Variants of a minibinder against an Activator of Hsp90 ATPase 1 family protein

The target is an Activator of Hsp90 ATPase 1 family protein from Actinomycetes.

Target sequence: MGHTDVGRAVIDAPPDEVFAALVDEQARTVWLPPAGMTGRFAWFDARPGGGYRMTLTYDDASTPGKSGANTDVVEVRFASVDRPRRIVEEAGFVSDDPDLSGTMAMTWSLEPVGGGTLVTITATDVPDGISTEDHLAAFASTLNNLDQYVTSRR

Starting binder sequence: MPDKNSPIITQEEYERFEKIGRSWAELKARGEPIDEAEVRREFQAVADEVAPDNPARKAVLKALGNKFIKRL

Here is the predicted structure of the unmutated complex.
Amino acid sequence: MGHTDVGRAVIDAPPDEVFAALVDEQARTVWLPPAGMTGRFAWFDARPGGGYRMTLTYDDASTPGKSGANTDVVEVRFASVDRPRRIVEEAGFVSDDPDLSGTMAMTWSLEPVGGGTLVTITATDVPDGISTEDHLAAFASTLNNLDQYVTSRR
Amino acid sequence: MPDKNSPIITQEEYERFEKIGRSWAELKARGEPIDEAEVRREFQAVADEVAPDNPARKAVLKALGNKFIKRL
Repeated sequence: MGHTDVGRAVIDAPPDEVFAALVDEQARTVWLPPAGMTGRFAWFDARPGGGYRMTLTYDDASTPGKSGANTDVVEVRFASVDRPRRIVEEAGFVSDDPDLSGTMAMTWSLEPVGGGTLVTITATDVPDGISTEDHLAAFASTLNNLDQYVTSRR
Repeated sequence: MPDKNSPIITQEEYERFEKIGRSWAELKARGEPIDEAEVRREFQAVADEVAPDNPARKAVLKALGNKFIKRL
């Protein structure tokens, strides 16, 4: 049983530029980890049917992670990649905790708004072990990072 | 000094804007003329309420409002 979490931001860049950051491994390494974490991909392939495995490490080594020690490990499959408007990801934590089991869908929707982009992340089937409050905070942190990444390059 | 520009749209902000947009869309669907200036004033009033002393934040909310206006 899971729940739905939604995060939104307006980024001052056109959808093609925002989308390029969503499908670029090096960009994702910079913007995807929430504040207080660093990330590294074991593999990354943003084509339909591809995916990635990312280890997110808490900067504070004493913070317990969802995958053991101070880490969260996520595996993602790219179920669809519809440039420049939409990506659907099927995501799961690599964890023995049954409250984190299952696969959630992460839909990235990009809609033009004036000269910028409304980015909507819709997560469905979110595991019970991830609270809505924590997940929304992570969305806001990640979306703020995406905004900074994309707009600093203009 | 760093600019504290937040791009984030909260769920509450989005729902308030969506409600305004839906109300005007319903009027248009019934054949009522749409006064774009009044629609803009309604969106601006929400932005002024939620971000009263934050021009950068208001600009983000104005962009969201323009999206709903374009749908009309």

All structures and binding changes described here are computational predictions, not experimental observations.

1. With the starting binder as the parent, the mutations I8→W, Y14→E and R71→N are predicted to weaken binding greatly. In the parent, loop residue I8 rests on the target's helical A140 and L143, Y14 in helix 1 lies against target R8, and R71 in helix 3 forms a salt bridge with target E111. The variant cannot be placed reliably, so the effects of added bulk, a lost ring and altered charges cannot be separated.

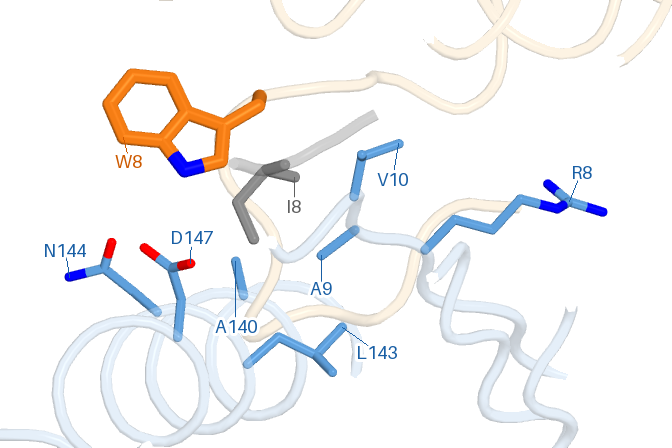
I8→W overlaid on the parent's pose near target A140 and L143, with the old side chain gray, the new one orange and target residues blue. Dashes in these pictures mark polar contacts in a single prediction; the text goes by what most predictions agree on, which may be fewer bonds.

2. The combination I9→L, A63→I and L64→F is predicted to bind far worse. The parent's loop residue I9 shares a backbone hydrogen bond with target R8 and lies along the strand through V10. In helix 3, A63 grazes target V10 and V113, and L64 grazes target L118. No dependable pose emerges, although every replacement is hydrophobic, which suggests that shape matters as well.

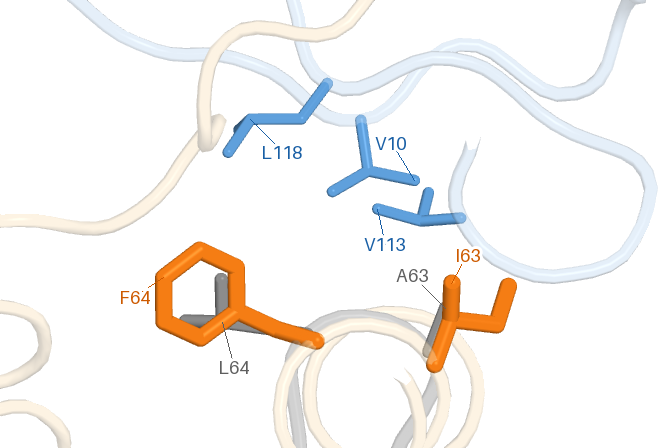
A63→I and L64→F overlaid on the parent's pose beside target V10, V113 and L118.

3. A variant carrying P7→F, Y14→I and R71→N is expected to be a much weaker binder. In the parent's loop, P7 touches target A9, N144 and D147, and its backbone pairs with target V10. Phenylalanine may suit this partly polar site poorly, but the binder also loses its Y14 ring and R71 charge, and its position is uncertain.

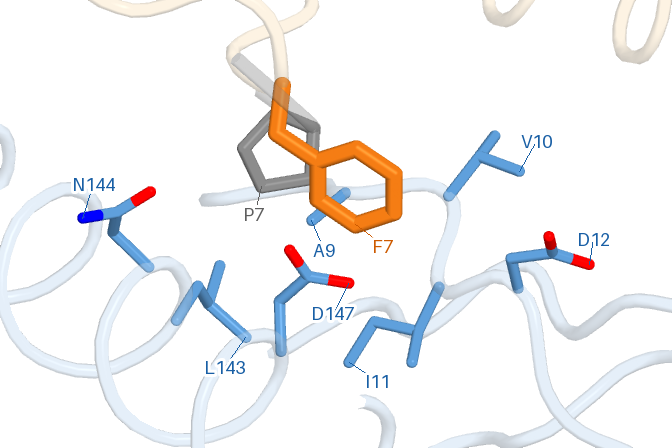
P7→F overlaid on the parent's pose among target A9, V10, N144 and D147.

4. Together, I8→L, Y14→D and R71→N are predicted to weaken binding sharply. They alter the contacts with target L143, R8 and E111, respectively, and leave no credible pose. Trials 1, 3 and 4 all remove the binder's Y14 and R71, so either loss could be a common cause.

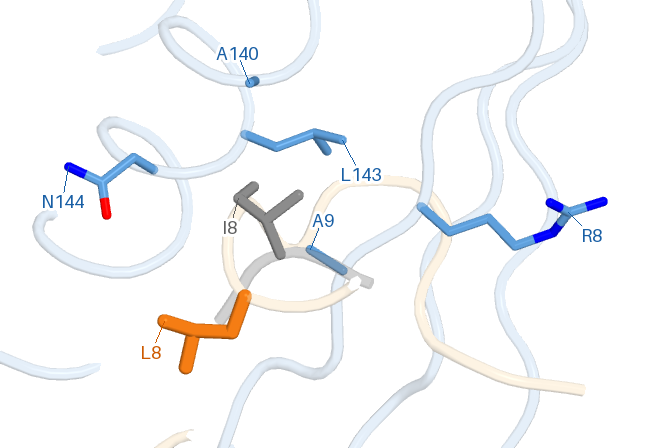
I8→L overlaid on the parent's pose next to target A140 and L143.

5. The single mutation P7→K is predicted to strengthen binding greatly. Lysine keeps the backbone hydrogen bond with target V10 and exchanges proline's packing for a salt bridge with target D147. The binder's K4 and N5 also gain hydrogen bonds to target N144, while I9 loses contact with target A9. Charge pairing and a less constrained loop probably both help. This variant becomes the parent.

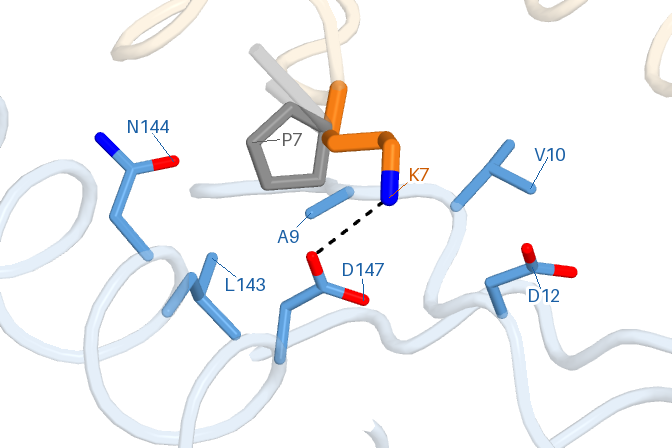
P7→K with target V10, N144 and D147.

6. Introducing K4→R, Q11→M and A63→K is predicted to leave binding about the same. Loop position 4 loses its backbone hydrogen bond to target N144, and position 11 in helix 1 trades a hydrogen bond to target R8 for packing against target V6. The binder's K63 stays against target V113 and adds a salt bridge with target D12. Gains and losses may cancel, and the parent is kept.

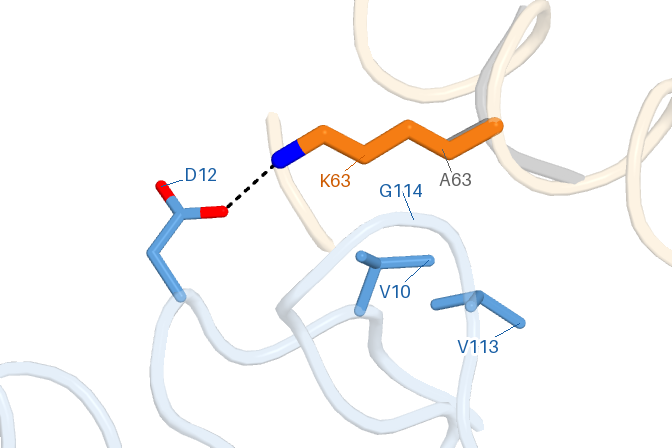
A63→K with target V10, D12 and V113.

7. With K67→G alone, the design is predicted to bind far worse. The parent's K67, in helix 3, lies across target E111, V113 and L118 and pairs its charge with E111. Glycine has no side chain for either role, and no reliable pose remains. Losing these contacts appears costly when nothing else changes.

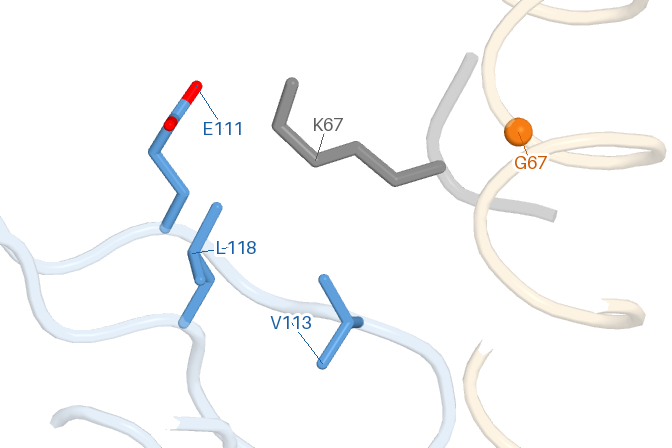
K67→G overlaid on the parent's pose by target E111, V113 and L118.

8. The mutations Y14→W, S23→A and A63→Y are predicted to weaken binding. Tryptophan stays on target R8 and reaches target L118, tyrosine meets target V10 instead of V113, and position 23 in helix 1 makes no lasting contact either way. Meanwhile, the binder's K4 and N5 lose their hydrogen bonds to target N144, and K67 loses its packing against target E111. These indirect losses may outweigh the added aromatic contact.

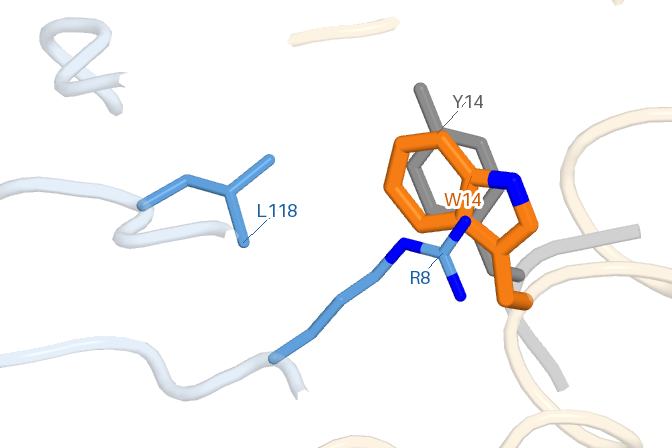
Y14→W with target R8 and L118.

9. The variant with I8→L, I9→L and Y14→W is expected to be a far weaker binder. The parent's adjacent isoleucines engage both the target helix at A140 and L143 and the strand at R8 and V10. Leucine has the same size but branches farther from the backbone, which might spoil this fit, though there is no trustworthy pose to confirm it.

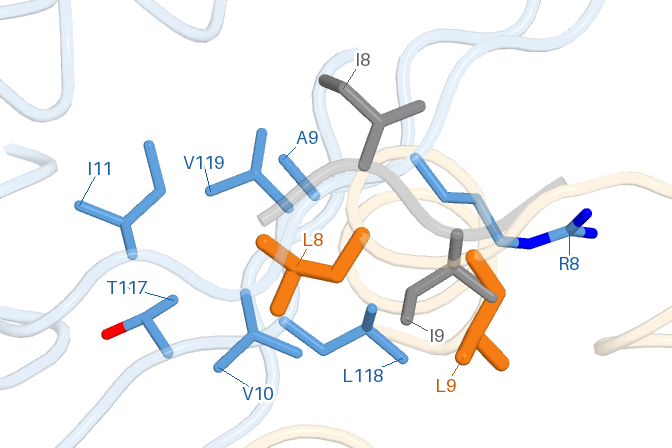
I8→L and I9→L overlaid on the parent's pose near target R8, A9, V10 and L118.

10. Predicted binding is essentially unchanged by K67→R. Arginine preserves the salt bridge with target E111 and the packing against target V113 and L118. Either long, positive side chain seems to serve, and the parent retains lysine.

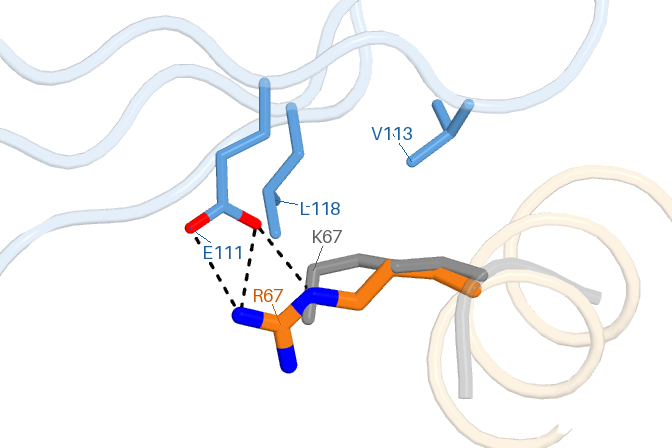
K67→R with target E111, V113 and L118.

11. On its own, I9→M is predicted to weaken binding severely. The parent's I9 packs against target R8 and V10 while its backbone pairs with R8, whereas the methionine variant has no convincing placement. Isoleucine's branching next to the backbone favors an extended conformation, and plausibly holds this loop against the target strand better than flexible methionine does.

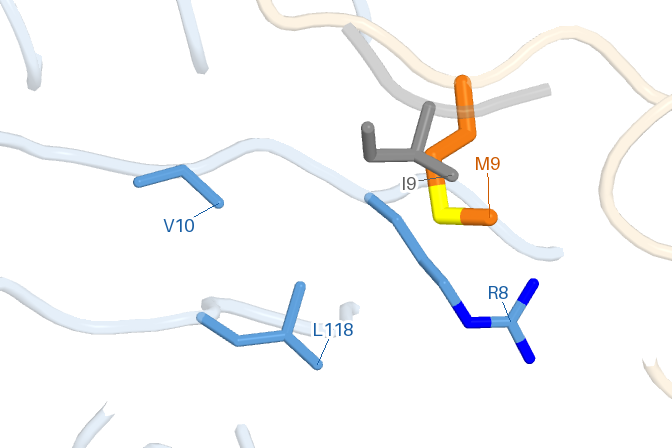
I9→M with target R8, V10 and L118.

12. The Q11→M variant is predicted to bind much worse. Methionine cannot reproduce glutamine's hydrogen bond to target R8, and the pose becomes uncertain. The same mutation is tolerated in trial 6, so its companions there may compensate, perhaps through the salt bridge from binder K63 to target D12.

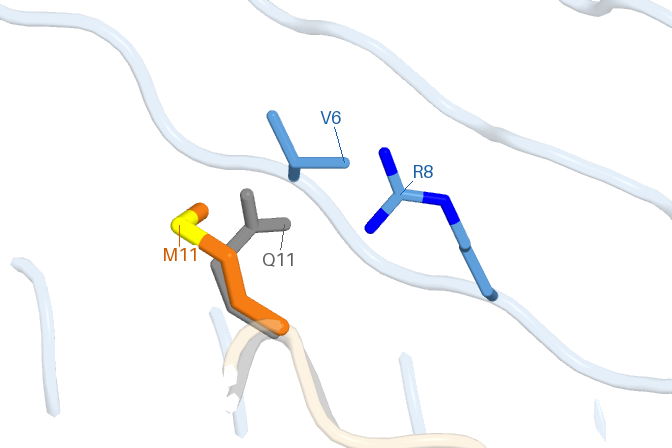
Q11→M with target V6 and R8.

13. Combining V60→A, N66→E and K67→G in helix 3 is predicted to strengthen binding. A60 keeps valine's contact with target V10, and E66 brushes target G114, whereas asparagine had no steady partner. G67 gives up the salt bridge with target E111 and only skims target P112 to G114, but the binder's L64 now packs against target L118. Smaller side chains may let the helix settle differently. Given trial 7, the benefit appears to depend on the combination, and all three mutations pass into the new parent.

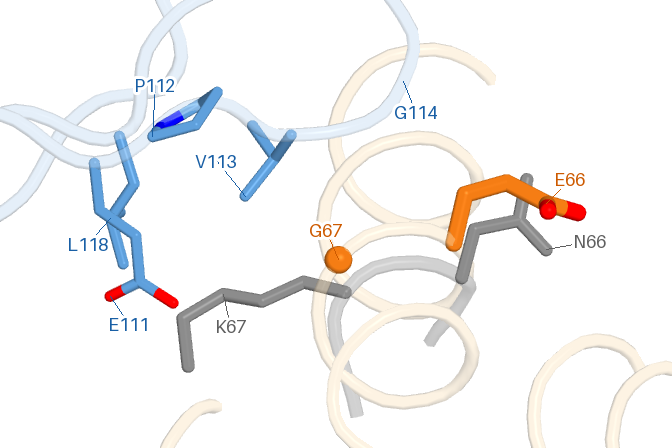
K67→G and N66→E with target E111, P112, V113, G114 and L118.

14. With N5→Q, Q11→K and A63→E, the design is expected to be a much weaker binder. Loop position 5 loses its hydrogen bond to target N144, and position 11 loses its bond to target R8. E63 contacts target V10 and V113 but brings a negative charge near target D12. Lost hydrogen bonds and repulsion probably outweigh the contact that the binder's I9 regains with target A9.

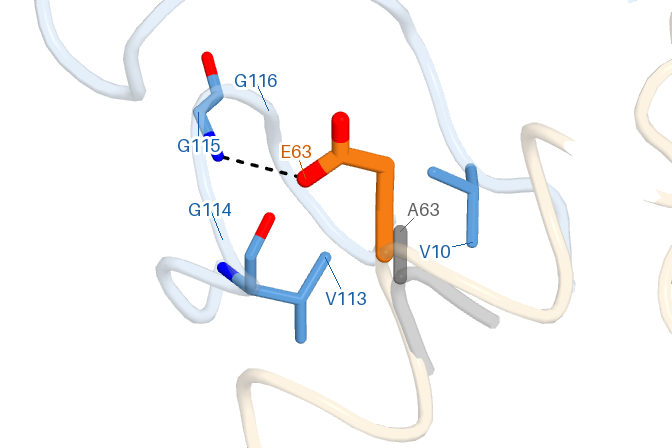
A63→E with target V10, V113 and G114.

15. The mutations K7→R, Y14→W and E36→K make little difference to predicted binding. Arginine keeps the backbone pairing with target V10 and adds a hydrogen bond and packing there, but touches target D147 without a salt bridge. Tryptophan spans target R8 and L118, the binder's I9 regains target A9, and position 36 in helix 2 still has no steady contact. The additions may merely offset the lost charge pair, and the parent stands.

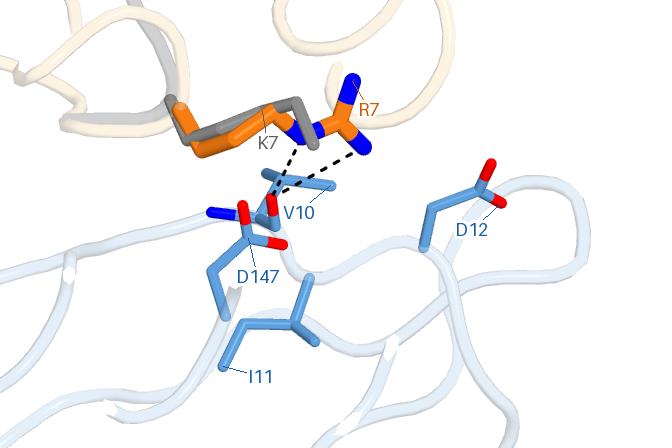
K7→R with target V10, D12 and D147.

16. A design bearing K4→Y, N5→Q and R71→Y is predicted to bind worse. Y4 retains the backbone hydrogen bond to target N144 and adds packing and a hydrogen bond with target S141. However, Q5 no longer bonds to target N144, and Y71 exchanges the salt bridge with target E111 for a glancing contact with target P112. The polar losses seem to dominate.

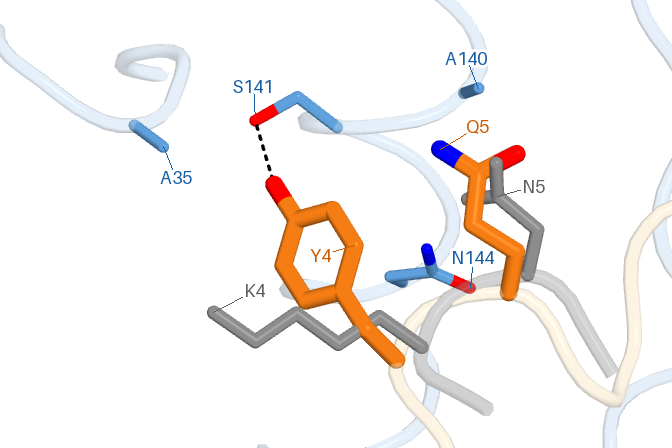
K4→Y and N5→Q with target A140, S141 and N144.

17. Together, I9→W, Y14→V and G67→V are predicted to weaken binding greatly. The binder adopts a different pose, in which none of these positions keeps a steady contact. A bulky ring at position 9 and a shortened side chain at 14 could each disrupt the parent's fit around target R8 and V10, though the trial isolates no cause.

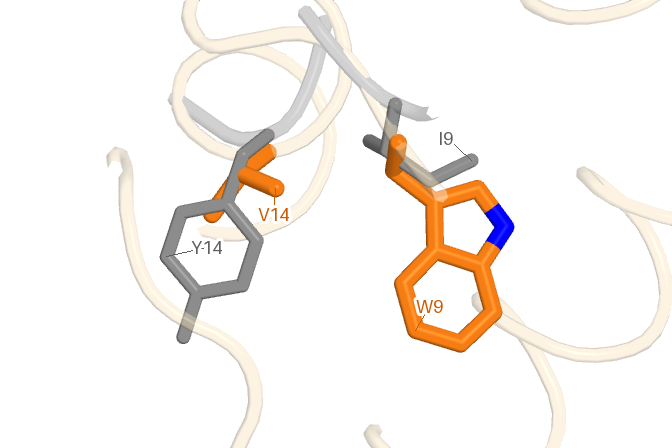
I9→W and Y14→V with the parent overlaid on the new pose, where no target residue is near enough to be drawn.

18. The G67→E variant is expected to be a weaker binder. Glutamate packs against target V113, which glycine only skims, and the binder's K7 gains packing with target V10. Yet L64 loses its packing against target L118, and N5 its hydrogen bond to target N144. The larger, acidic side chain may undo the helix seating of trial 13.

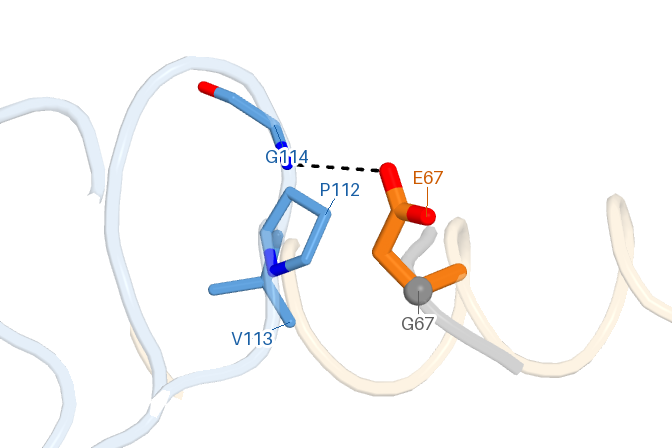
G67→E with target P112, V113 and G114.

The best design overall comes from trial 13 and carries P7→K, V60→A, N66→E and K67→G. It is predicted to bind far better than the starting binder, and its interface is modelled with confidence.

Final binder sequence: MPDKNSKIITQEEYERFEKIGRSWAELKARGEPIDEAEVRREFQAVADEVAPDNPARKAALKALGEGFIKRL

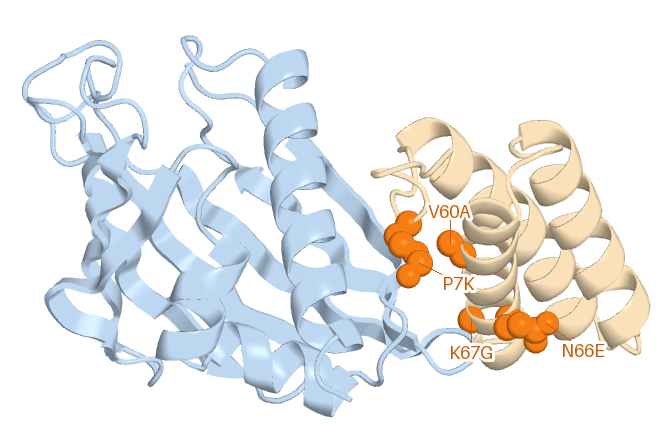
The final complex, with the target pale blue, the binder pale orange and side chains that differ from the start as orange spheres.

The predictions favor a binder whose loop pairs its backbone with the target strand at R8 and V10. Lysine at binder position 7, reaching target D147, gives the clearest gain. Isoleucine is preferred at position 9, and also suits the hydrophobic contact of position 8 with target A140 and L143, although position 8 is never varied alone. The binder's K4 backbone and N5 supply hydrogen bonds to target N144, while glutamine at 11 and an aromatic ring at 14 engage target R8.

In helix 3, the favored arrangement has small residues at 60, 63 and 67, leucine at 64 against target L118, and arginine at 71 opposite target E111. Glycine at 67 is favored only alongside the binder's A60 and E66; without them, lysine or arginine is preferred. The predictions argue against replacing the binder's I9, placing acidic side chains at 63 or 67, and adding bulk at the expense of hydrogen bonds to target N144 and R8.